Engineer: The target is small ribosomal subunit protein bS6: MPISPQGGEKMLKYEVMVILDAALEEAQKESTIEAVKGIIAQDGEVSNVDVWGTRKLAYPIQKKREGYYAVIEFTASPELPKELDRRLKISENVMRHMIVKKDEK

The starting nanobody is: ELQLVESGGGLVQAGGSLTVSCAASGFSFGHGFTGWSRQAPGKERELVAAILFFHIKHYADTVKGRFTISRDNAKNTLYLQMNSLKPEDTAMYYCAKFAPEGYIFEIYWGQGTQVTVSG

Folding the sequences together gives this model.
């Protein structure tokens, strides 16, 4: 059962917001977002990437006063968000993330 | 039990101002994402404004410069100040709380408060 055929599992709608270190080079920001999309593609499909860009933080994260925000909309099997959360927690370039389950309405 | 109760809606003339509020019980706003969405008749619900990690505020393009979201943690209440109101702002306004359920967040909505802007 290691193979997940297309359309063989129930797919739910999610979003993930990631906050990167704003001081990263543009190429590192791009590769980090692509890595997140790659994790999602293991058992899901990205439908939208909305880059909000650099924002000043109301208070520091890890002594940083700015963050680079992106929101990725996707569909995935119910098991993927747990793996995504695990991978993002250990990513050196992601300061914070939030995975949201969307209502189907 | 988690409850969100919106209030402050009503009829207002175009160009006017109105503040809607959302009182929460059973949880605290101060530790999560929260925001306002709206739904006009025959349209899909749309995000209006949100308070994100570390009090970062995000606004829909259609309301930037006119609407202000704020939170009073002592009163456990979320506010939306709406200025320069237009007829297209007419909608049911819902507050939302993004609550952690393990490794994901789920959205809880209130019942809404009607805002009607007459020309």
């Amino acid at each position: 059962m290691p193979i997940s055929p297309q359309g063989g599992e129930k797919m739910l709608k999610y979003e993930v917001m990631v906050i990167l270190d704003a001081a990263l080079e543009e190429a590192q920001k791009e590769s980090t977002i692509e890595a997140v999309k790659g994790i999602i593609a293991q058992d899901g499909e990205v439908s939208n990437v909305d880059v909000w860009g650099t924002r000043k933080l109301a208070y520091p994260i890890q002594k940083k006063r700015e963050g680079y925000y992106a929101v990725i909309e996707f569909t995935a099997s119910p098991e993927l968000p747990k793996e995504l959360d695990r991978r993002l927690k250990i990513s050196e370039n992601v300061m914070r993330h939030m995975i949201v389950k969307k209502d189907e309405k | 039990e988690l409850q969100l109760v919106e209030s402050g809606g009503g009829l207002v003339q175009a160009g006017g101002s109105l503040t809607v509020s959302c009182a929460a019980s059973g949880f605290s706003f101060g530790h999560g994402f929260t925001g306002w969405s709206r739904q006009a008749p025959g349209k899909e619900r749309e995000l209006v404004a949100a308070i994100l990690f570390f009090h970062i505020k995000h606004y829909a393009d259609t309301v930037k410069g006119r609407f202000t979201i704020s939170r009073d943690n002592a009163k456990n209440t979320l506010y939306l100040q709406m200025n320069s109101l237009k007829p297209e702002d007419t909608a049911m306004y819902y507050c939302a709380k993004f609550a952690p359920e393990g490794y994901i967040f789920e959205i809880y909505w209130g019942q809404g408060t009607q805002v009607t802007v007459s020309g």

Analyst: Every structure and binding outcome discussed here is computed, not measured.

Engineer: With each chain numbered sequentially, what does the binder mutation H58I do in CDR2?

Analyst: It is predicted to be neutral, so the starting design remains the reference. Histidine rests against target Trp52, and isoleucine also reaches target Met17 and Tyr69. Nearby contacts shift, however, and binder Phe54 loses its backbone hydrogen bond to target Ala58, so gains and losses may cancel.

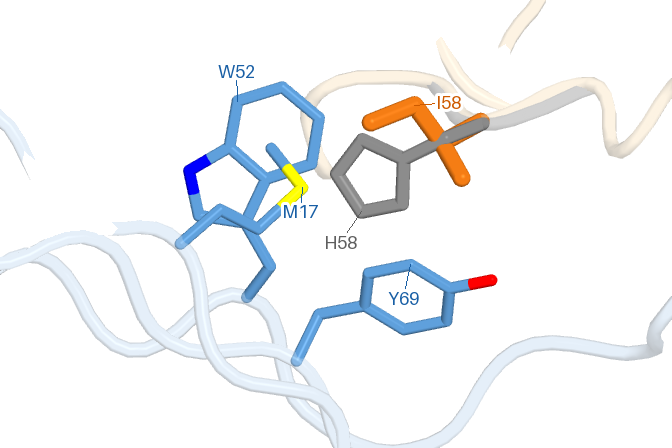
H58I near target Met17, Trp52 and Tyr69, with the old binder laid onto the new pose, the old side chain gray, the new orange and target residues blue. In every panel, a dashed line is a polar contact in that particular model; the text goes by what most predictions agree on, which may be fewer bonds.

Engineer: What about F105M, in CDR3?

Analyst: This mutant is predicted to bind worse. Binder Phe105 lies against target Met98 and Val100, while its backbone hydrogen-bonds to Ile99 and Lys101 in the same target strand. With methionine, the binder cannot be placed reliably. A flexible chain may be a poor substitute for a flat ring, even though both are hydrophobic.

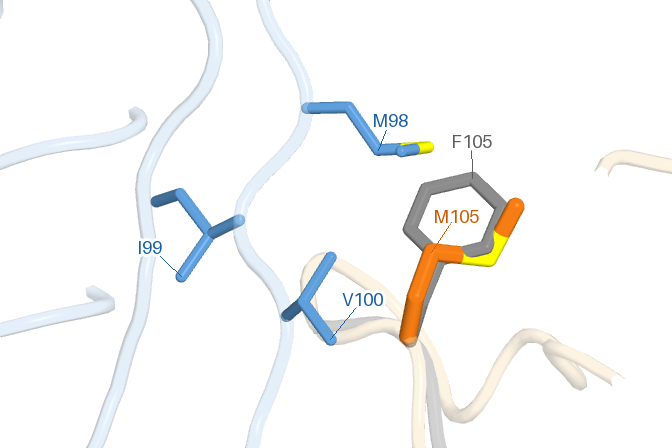
F105M with target Met98, Ile99 and Val100.

Engineer: And F105Y?

Analyst: The calculation favors it, and it becomes the reference. Tyrosine keeps the ring, the packing against target Met98 and Val100, and the backbone pairing. Its hydroxyl has no evident partner, and binder Phe54 loses its backbone bond to target Ala58, so the contacts do not explain the gain.

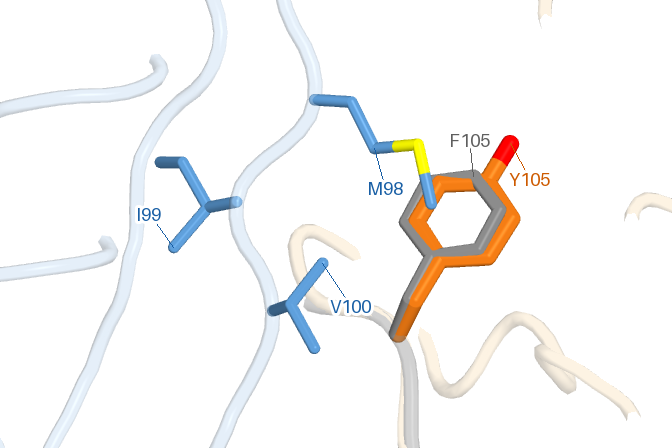
F105Y with target Met98, Ile99 and Val100.

Engineer: How do I56K and H58F in CDR2 fare together with Y105I?

Analyst: They are strongly disfavored by the calculation, and no dependable pose emerges. In the reference, binder Ile56 touches target Leu57 and Tyr69, and binder His58 meets target Trp52. Adding charge at that nonpolar contact could hurt, as could removing the ring at 105, but the mutations cannot be judged separately.

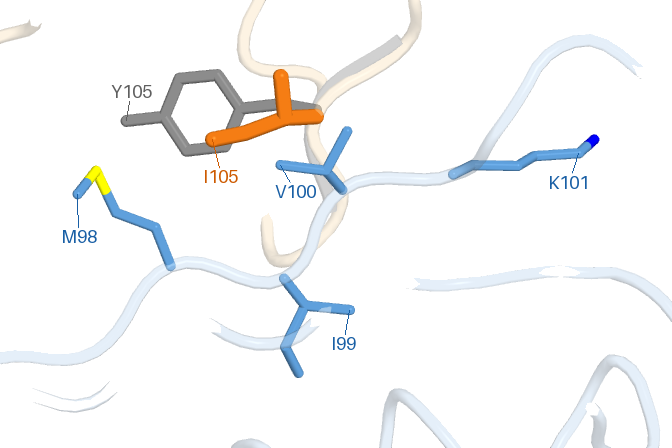
Y105I with target Met98, Ile99, Val100 and Lys101.

Engineer: What happens with F33W, in CDR1?

Analyst: It is predicted to be deleterious. Phenylalanine contacts target Met98, whereas tryptophan sits against target Val100. Binder Leu52 and Phe53 both lose target Met17, and Phe53 gives up target Ile19, which binder Phe54 picks up. The larger ring may disturb the neighboring CDR2 packing.

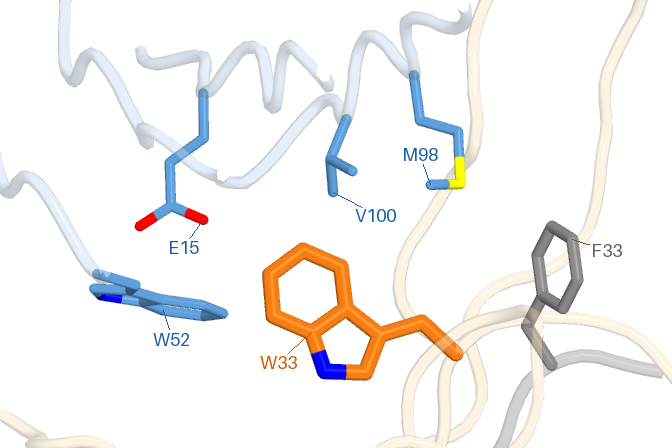
F33W with target Glu15, Trp52, Met98 and Val100.

Engineer: And L52N, in CDR2?

Analyst: The mutant is predicted to bind far worse. Binder Leu52 nestles against target Met17 and Trp52, and asparagine leaves the binding arrangement uncertain. Those largely nonpolar side chains probably offer an amide little compensation for the water it must shed.

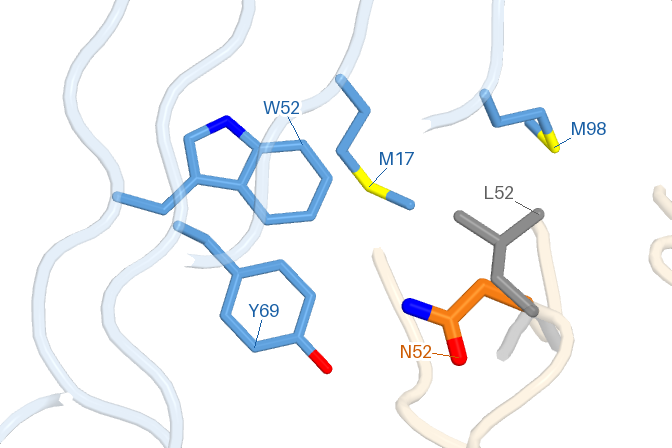
L52N with target Met17, Trp52, Tyr69 and Met98.

Engineer: What about F54L in CDR2, with Y103K and E106S in CDR3?

Analyst: That combination is predicted to be highly deleterious, with no reliable placement. Binder Phe54 normally meets target Tyr59, Ile61 and Arg96, and binder Tyr103 covers Pro81, Lys82 and Asp85 on a target helix. Binder Glu106 only grazes target Lys101. Losing both aromatic surfaces is a plausible cause, though no mutation is isolated.

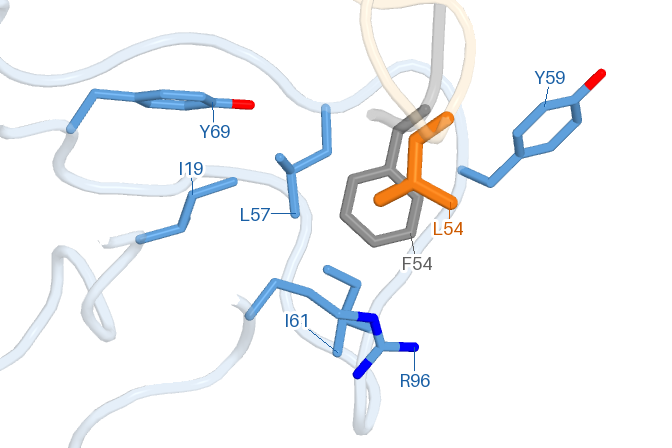
F54L with target Ile19, Tyr59, Ile61 and Arg96.

Engineer: How does F54W do alone?

Analyst: It is predicted to bind worse. Tryptophan touches target Tyr59, Ile61 and Arg96 just as phenylalanine does, but binder Phe53 loses target Ile19. The extra bulk finds no new partner and may displace its neighbor.

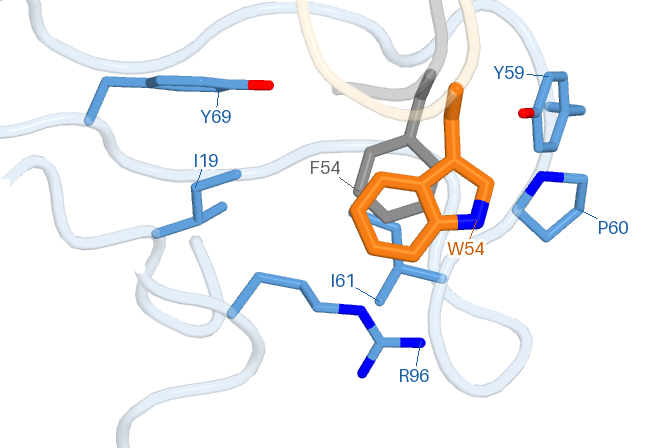
F54W with target Ile19, Tyr59, Ile61 and Arg96.

Engineer: What does Y105R do?

Analyst: The calculation strongly disfavors it. Tyrosine's packing against target Met98 and Val100 gives way to a complex too uncertain to interpret. Arginine is long and has a flat tip, but that tip is charged and probably suits this hydrophobic patch poorly.

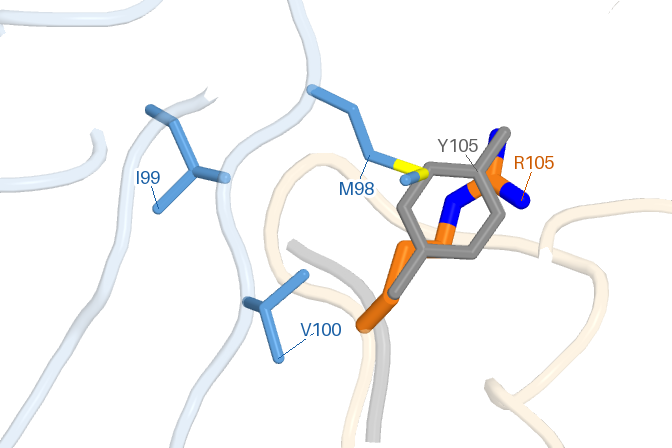
Y105R with target Met98, Ile99 and Val100.

Engineer: And Y105N?

Analyst: This mutant is predicted to bind much worse, and it has no trustworthy pose. Asparagine is uncharged, so charge alone cannot account for this position's sensitivity. It is probably too short and polar to cover target Met98 and Val100 as the ring does.

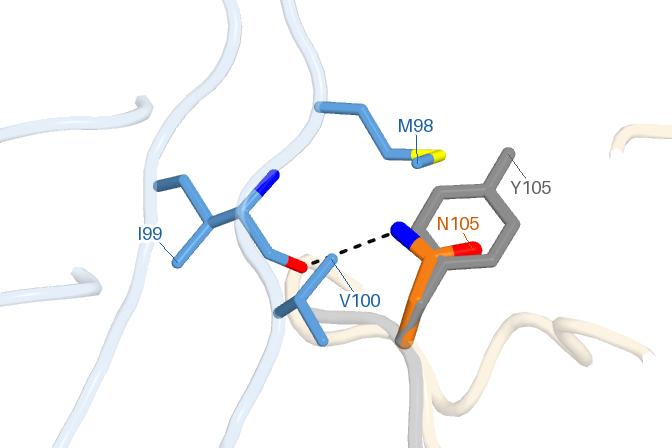
Y105N with target Met98, Ile99 and Val100.

Engineer: What about I107P, further along CDR3?

Analyst: It is predicted to be deleterious. Isoleucine leans on target Val100, while proline only brushes target Lys101 and Asp103. Binder Ile104 gains target Pro81, but CDR2 loses contacts with target Met17 and Ile19. Both the lost packing and proline's constrained backbone could contribute.

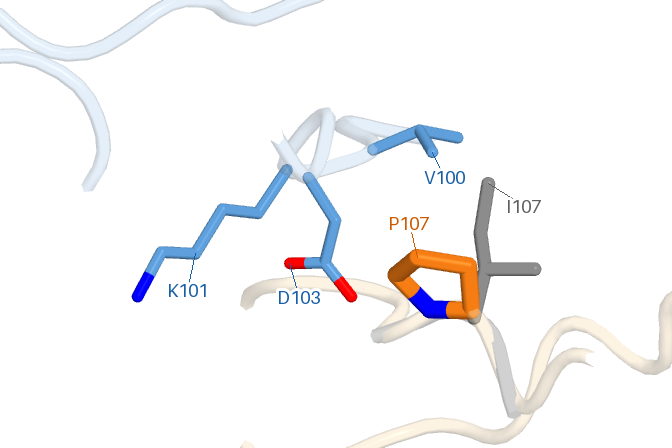
I107P with target Val100, Lys101 and Asp103.

Engineer: How does H55A fare, in CDR2?

Analyst: It is predicted to be neutral and is not carried forward. Histidine touches target Tyr59, whereas alanine has no lasting contact. Binder Lys64 also ceases to sit near the like-charged target Arg55. Either the histidine contributes little, or reduced repulsion offsets its loss.

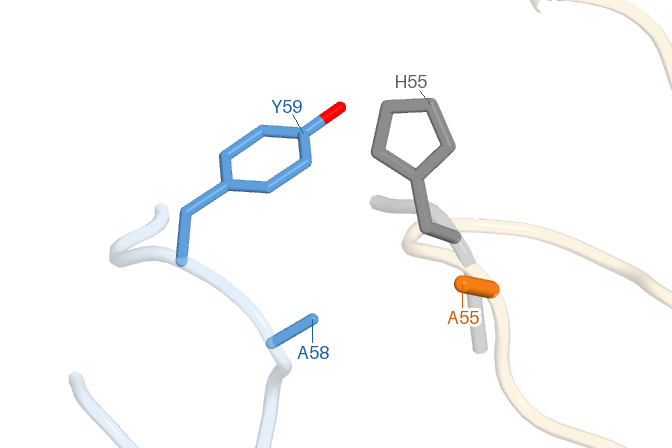
H55A with target Ala58 and Tyr59.

Engineer: And F54Y with I104L and I107Y?

Analyst: Together they are predicted to bind far worse, leaving the pose unresolved. In the reference, binder Phe54 meets target Tyr59, Ile61 and Arg96, binder Ile104 meets target Ile99 and Lys101, and binder Ile107 meets target Val100. Reshaping all these contacts may spoil the fit, but the responsible mutation is unknown.

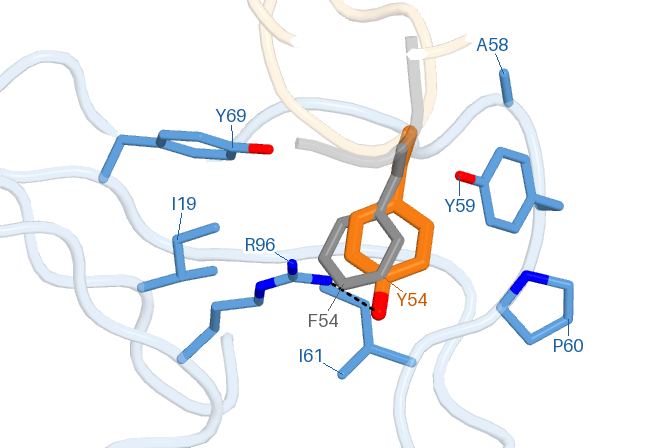
F54Y with target Ile19, Tyr59, Ile61 and Arg96.

Engineer: What happens with Y105D?

Analyst: It is predicted to be strongly deleterious, and no credible placement results. Aspartate would put a short, negatively charged group where tyrosine covers target Met98 and Val100. Burying that charge is probably costly, even with target Lys101 nearby.

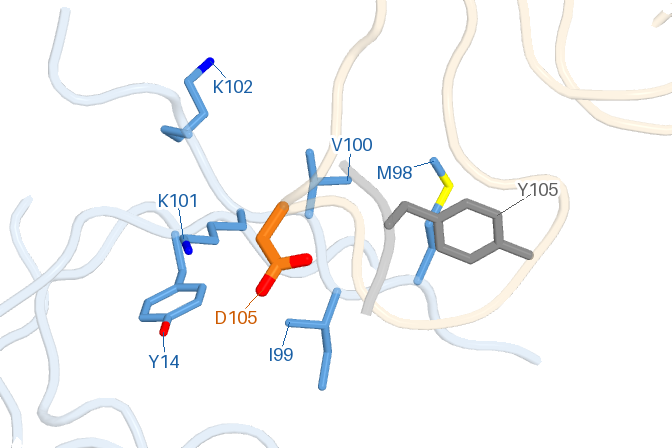
Y105D laid onto the earlier design's pose, with target Tyr14, Met98, Ile99, Val100, Lys101 and Lys102.

Engineer: And Y105Q?

Analyst: The calculation heavily disfavors it, and the pose is again uncertain. Glutamine is longer than asparagine but still offers target Met98 and Val100 a polar amide. Its backbone could in principle pair with the target strand, which suggests that the ring helps hold that pairing in place.

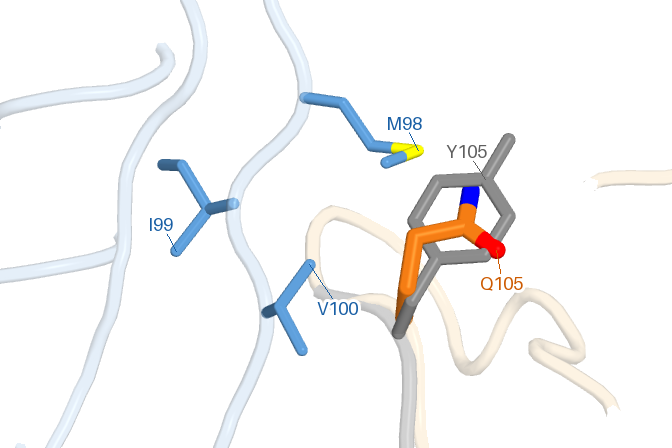
Y105Q with target Met98, Ile99 and Val100.

Engineer: What about F54G and H55G in CDR2, with E106Y in CDR3?

Analyst: This mutant is predicted to bind better and becomes the reference. Binder position 54 trades ring packing for backbone hydrogen bonds with target Ala58 and Tyr59, while Gly55 only skims those residues. Binder Tyr106 lies against target Lys101 and Lys105, where glutamate hardly made contact. Binder Phe33, Leu52 and Ile56 gain target Met17, Tyr69 and Arg55, respectively, although binder Phe53 loses target Met17, Ile19 and His97.

Glycine's flexibility may let CDR2 approach the target loop, and tyrosine offers a broad face to the lysines' hydrocarbon stems. Because the mutations arrive together, none can take the credit alone.

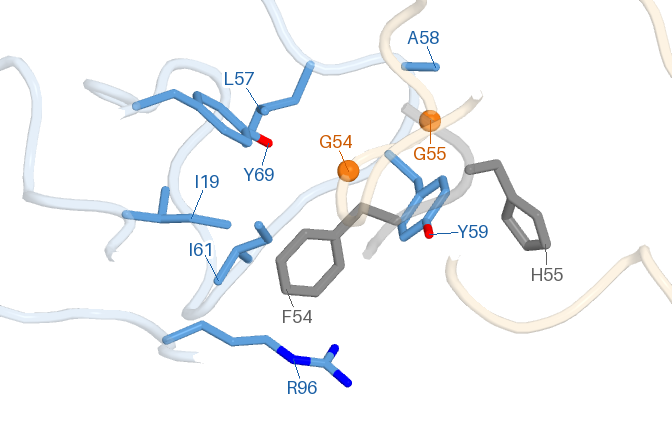
F54G and H55G with target Leu57, Ala58, Tyr59 and Ile61.

Engineer: How do F53M and G54F in CDR2 fare with I104L in CDR3?

Analyst: They are predicted to be neutral overall, so the reference stands. Binder Met53 keeps target Met98 but loses phenylalanine's contact with target Arg96 and the backbone bond to target Tyr69. The restored Phe54 covers target Ile19, Tyr59, Ile61 and Arg96, keeping the bond to Ala58 but not those to Tyr59. Binder Leu104 retains target Ile99 and exchanges Pro81 for Tyr14 and Lys101. New packing may balance the lost hydrogen bonds.

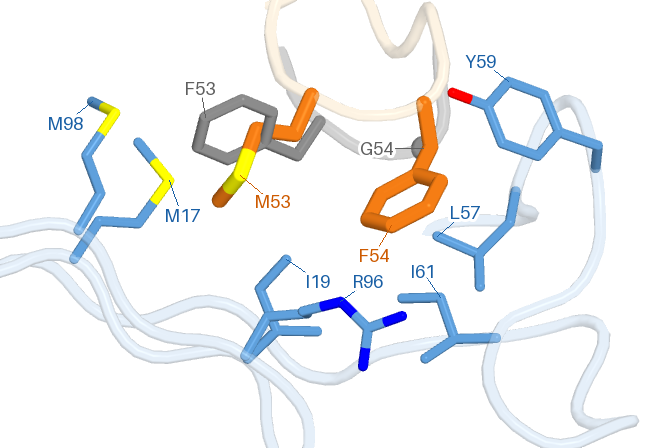
G54F and F53M with target Ile19, Tyr59, Ile61, Arg96 and Met98.

Engineer: And I56T, in CDR2?

Analyst: It is predicted to be beneficial and is kept. Threonine still touches target Arg55 and Tyr69 but gives up isoleucine's contact with target Leu57, and binder Leu52 loses target Met17. A smaller, more polar side chain may sit more comfortably beside the arginine, though the contacts alone do not explain the gain.

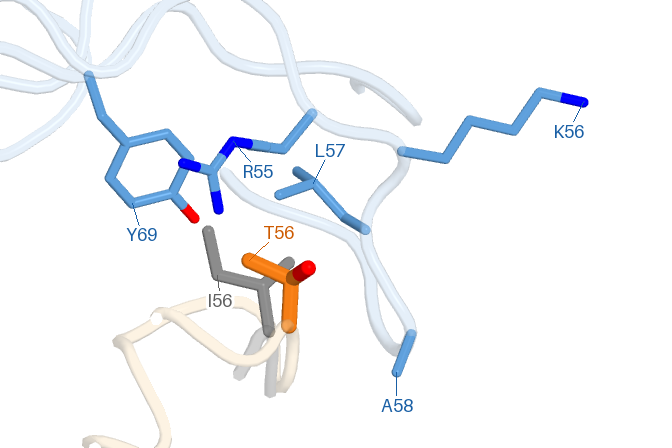
I56T with target Arg55, Leu57 and Tyr69.

Engineer: Which design comes out best overall?

Analyst: It carries F54G, H55G, I56T, F105Y and E106Y, and is predicted to bind far better than the starting nanobody, with moderate confidence in the modelled interface. Its sequence is: ELQLVESGGGLVQAGGSLTVSCAASGFSFGHGFTGWSRQAPGKERELVAAILFGGTKHYADTVKGRFTISRDNAKNTLYLQMNSLKPEDTAMYYCAKFAPEGYIYYIYWGQGTQVTVSG

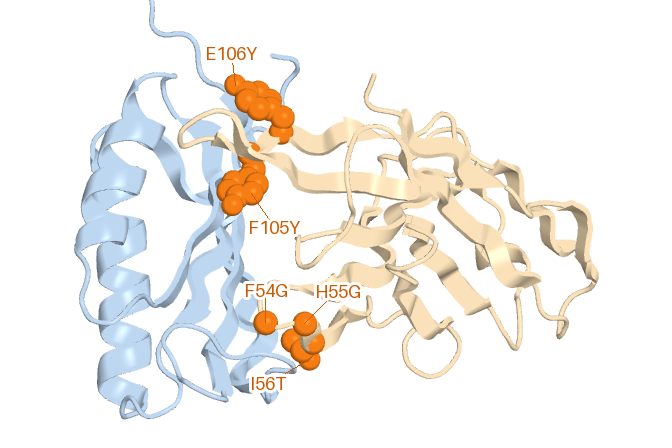
The whole final complex, with the target pale blue, the binder pale orange and side chains that differ from the start as orange spheres.

Engineer: What does this target want from a binder?

Analyst: The predictions favor a CDR3 that pairs its backbone with target Ile99 and Lys101 and sets an aromatic ring over target Met98 and Val100. That ring belongs at binder position 105, with tyrosine ahead of phenylalanine. Around it, binder Tyr103 covers the target helix, Ile104 and Ile107 supply branched hydrophobic contacts, and Tyr106 lies along target lysines.

In the other binder loops, they favor phenylalanine over tryptophan at 33, hydrophobic leucine at 52 against target Trp52, and threonine at 56 beside target Arg55. Glycines at 54 and 55, with backbone bonding to the target loop, are favored in combination with Tyr106, though phenylalanine at 54 does comparably in another combination.

The calculations argue against nonaromatic residues at binder position 105, especially polar or charged ones, and against asparagine at 52, tryptophan at 33 or 54, and proline at 107.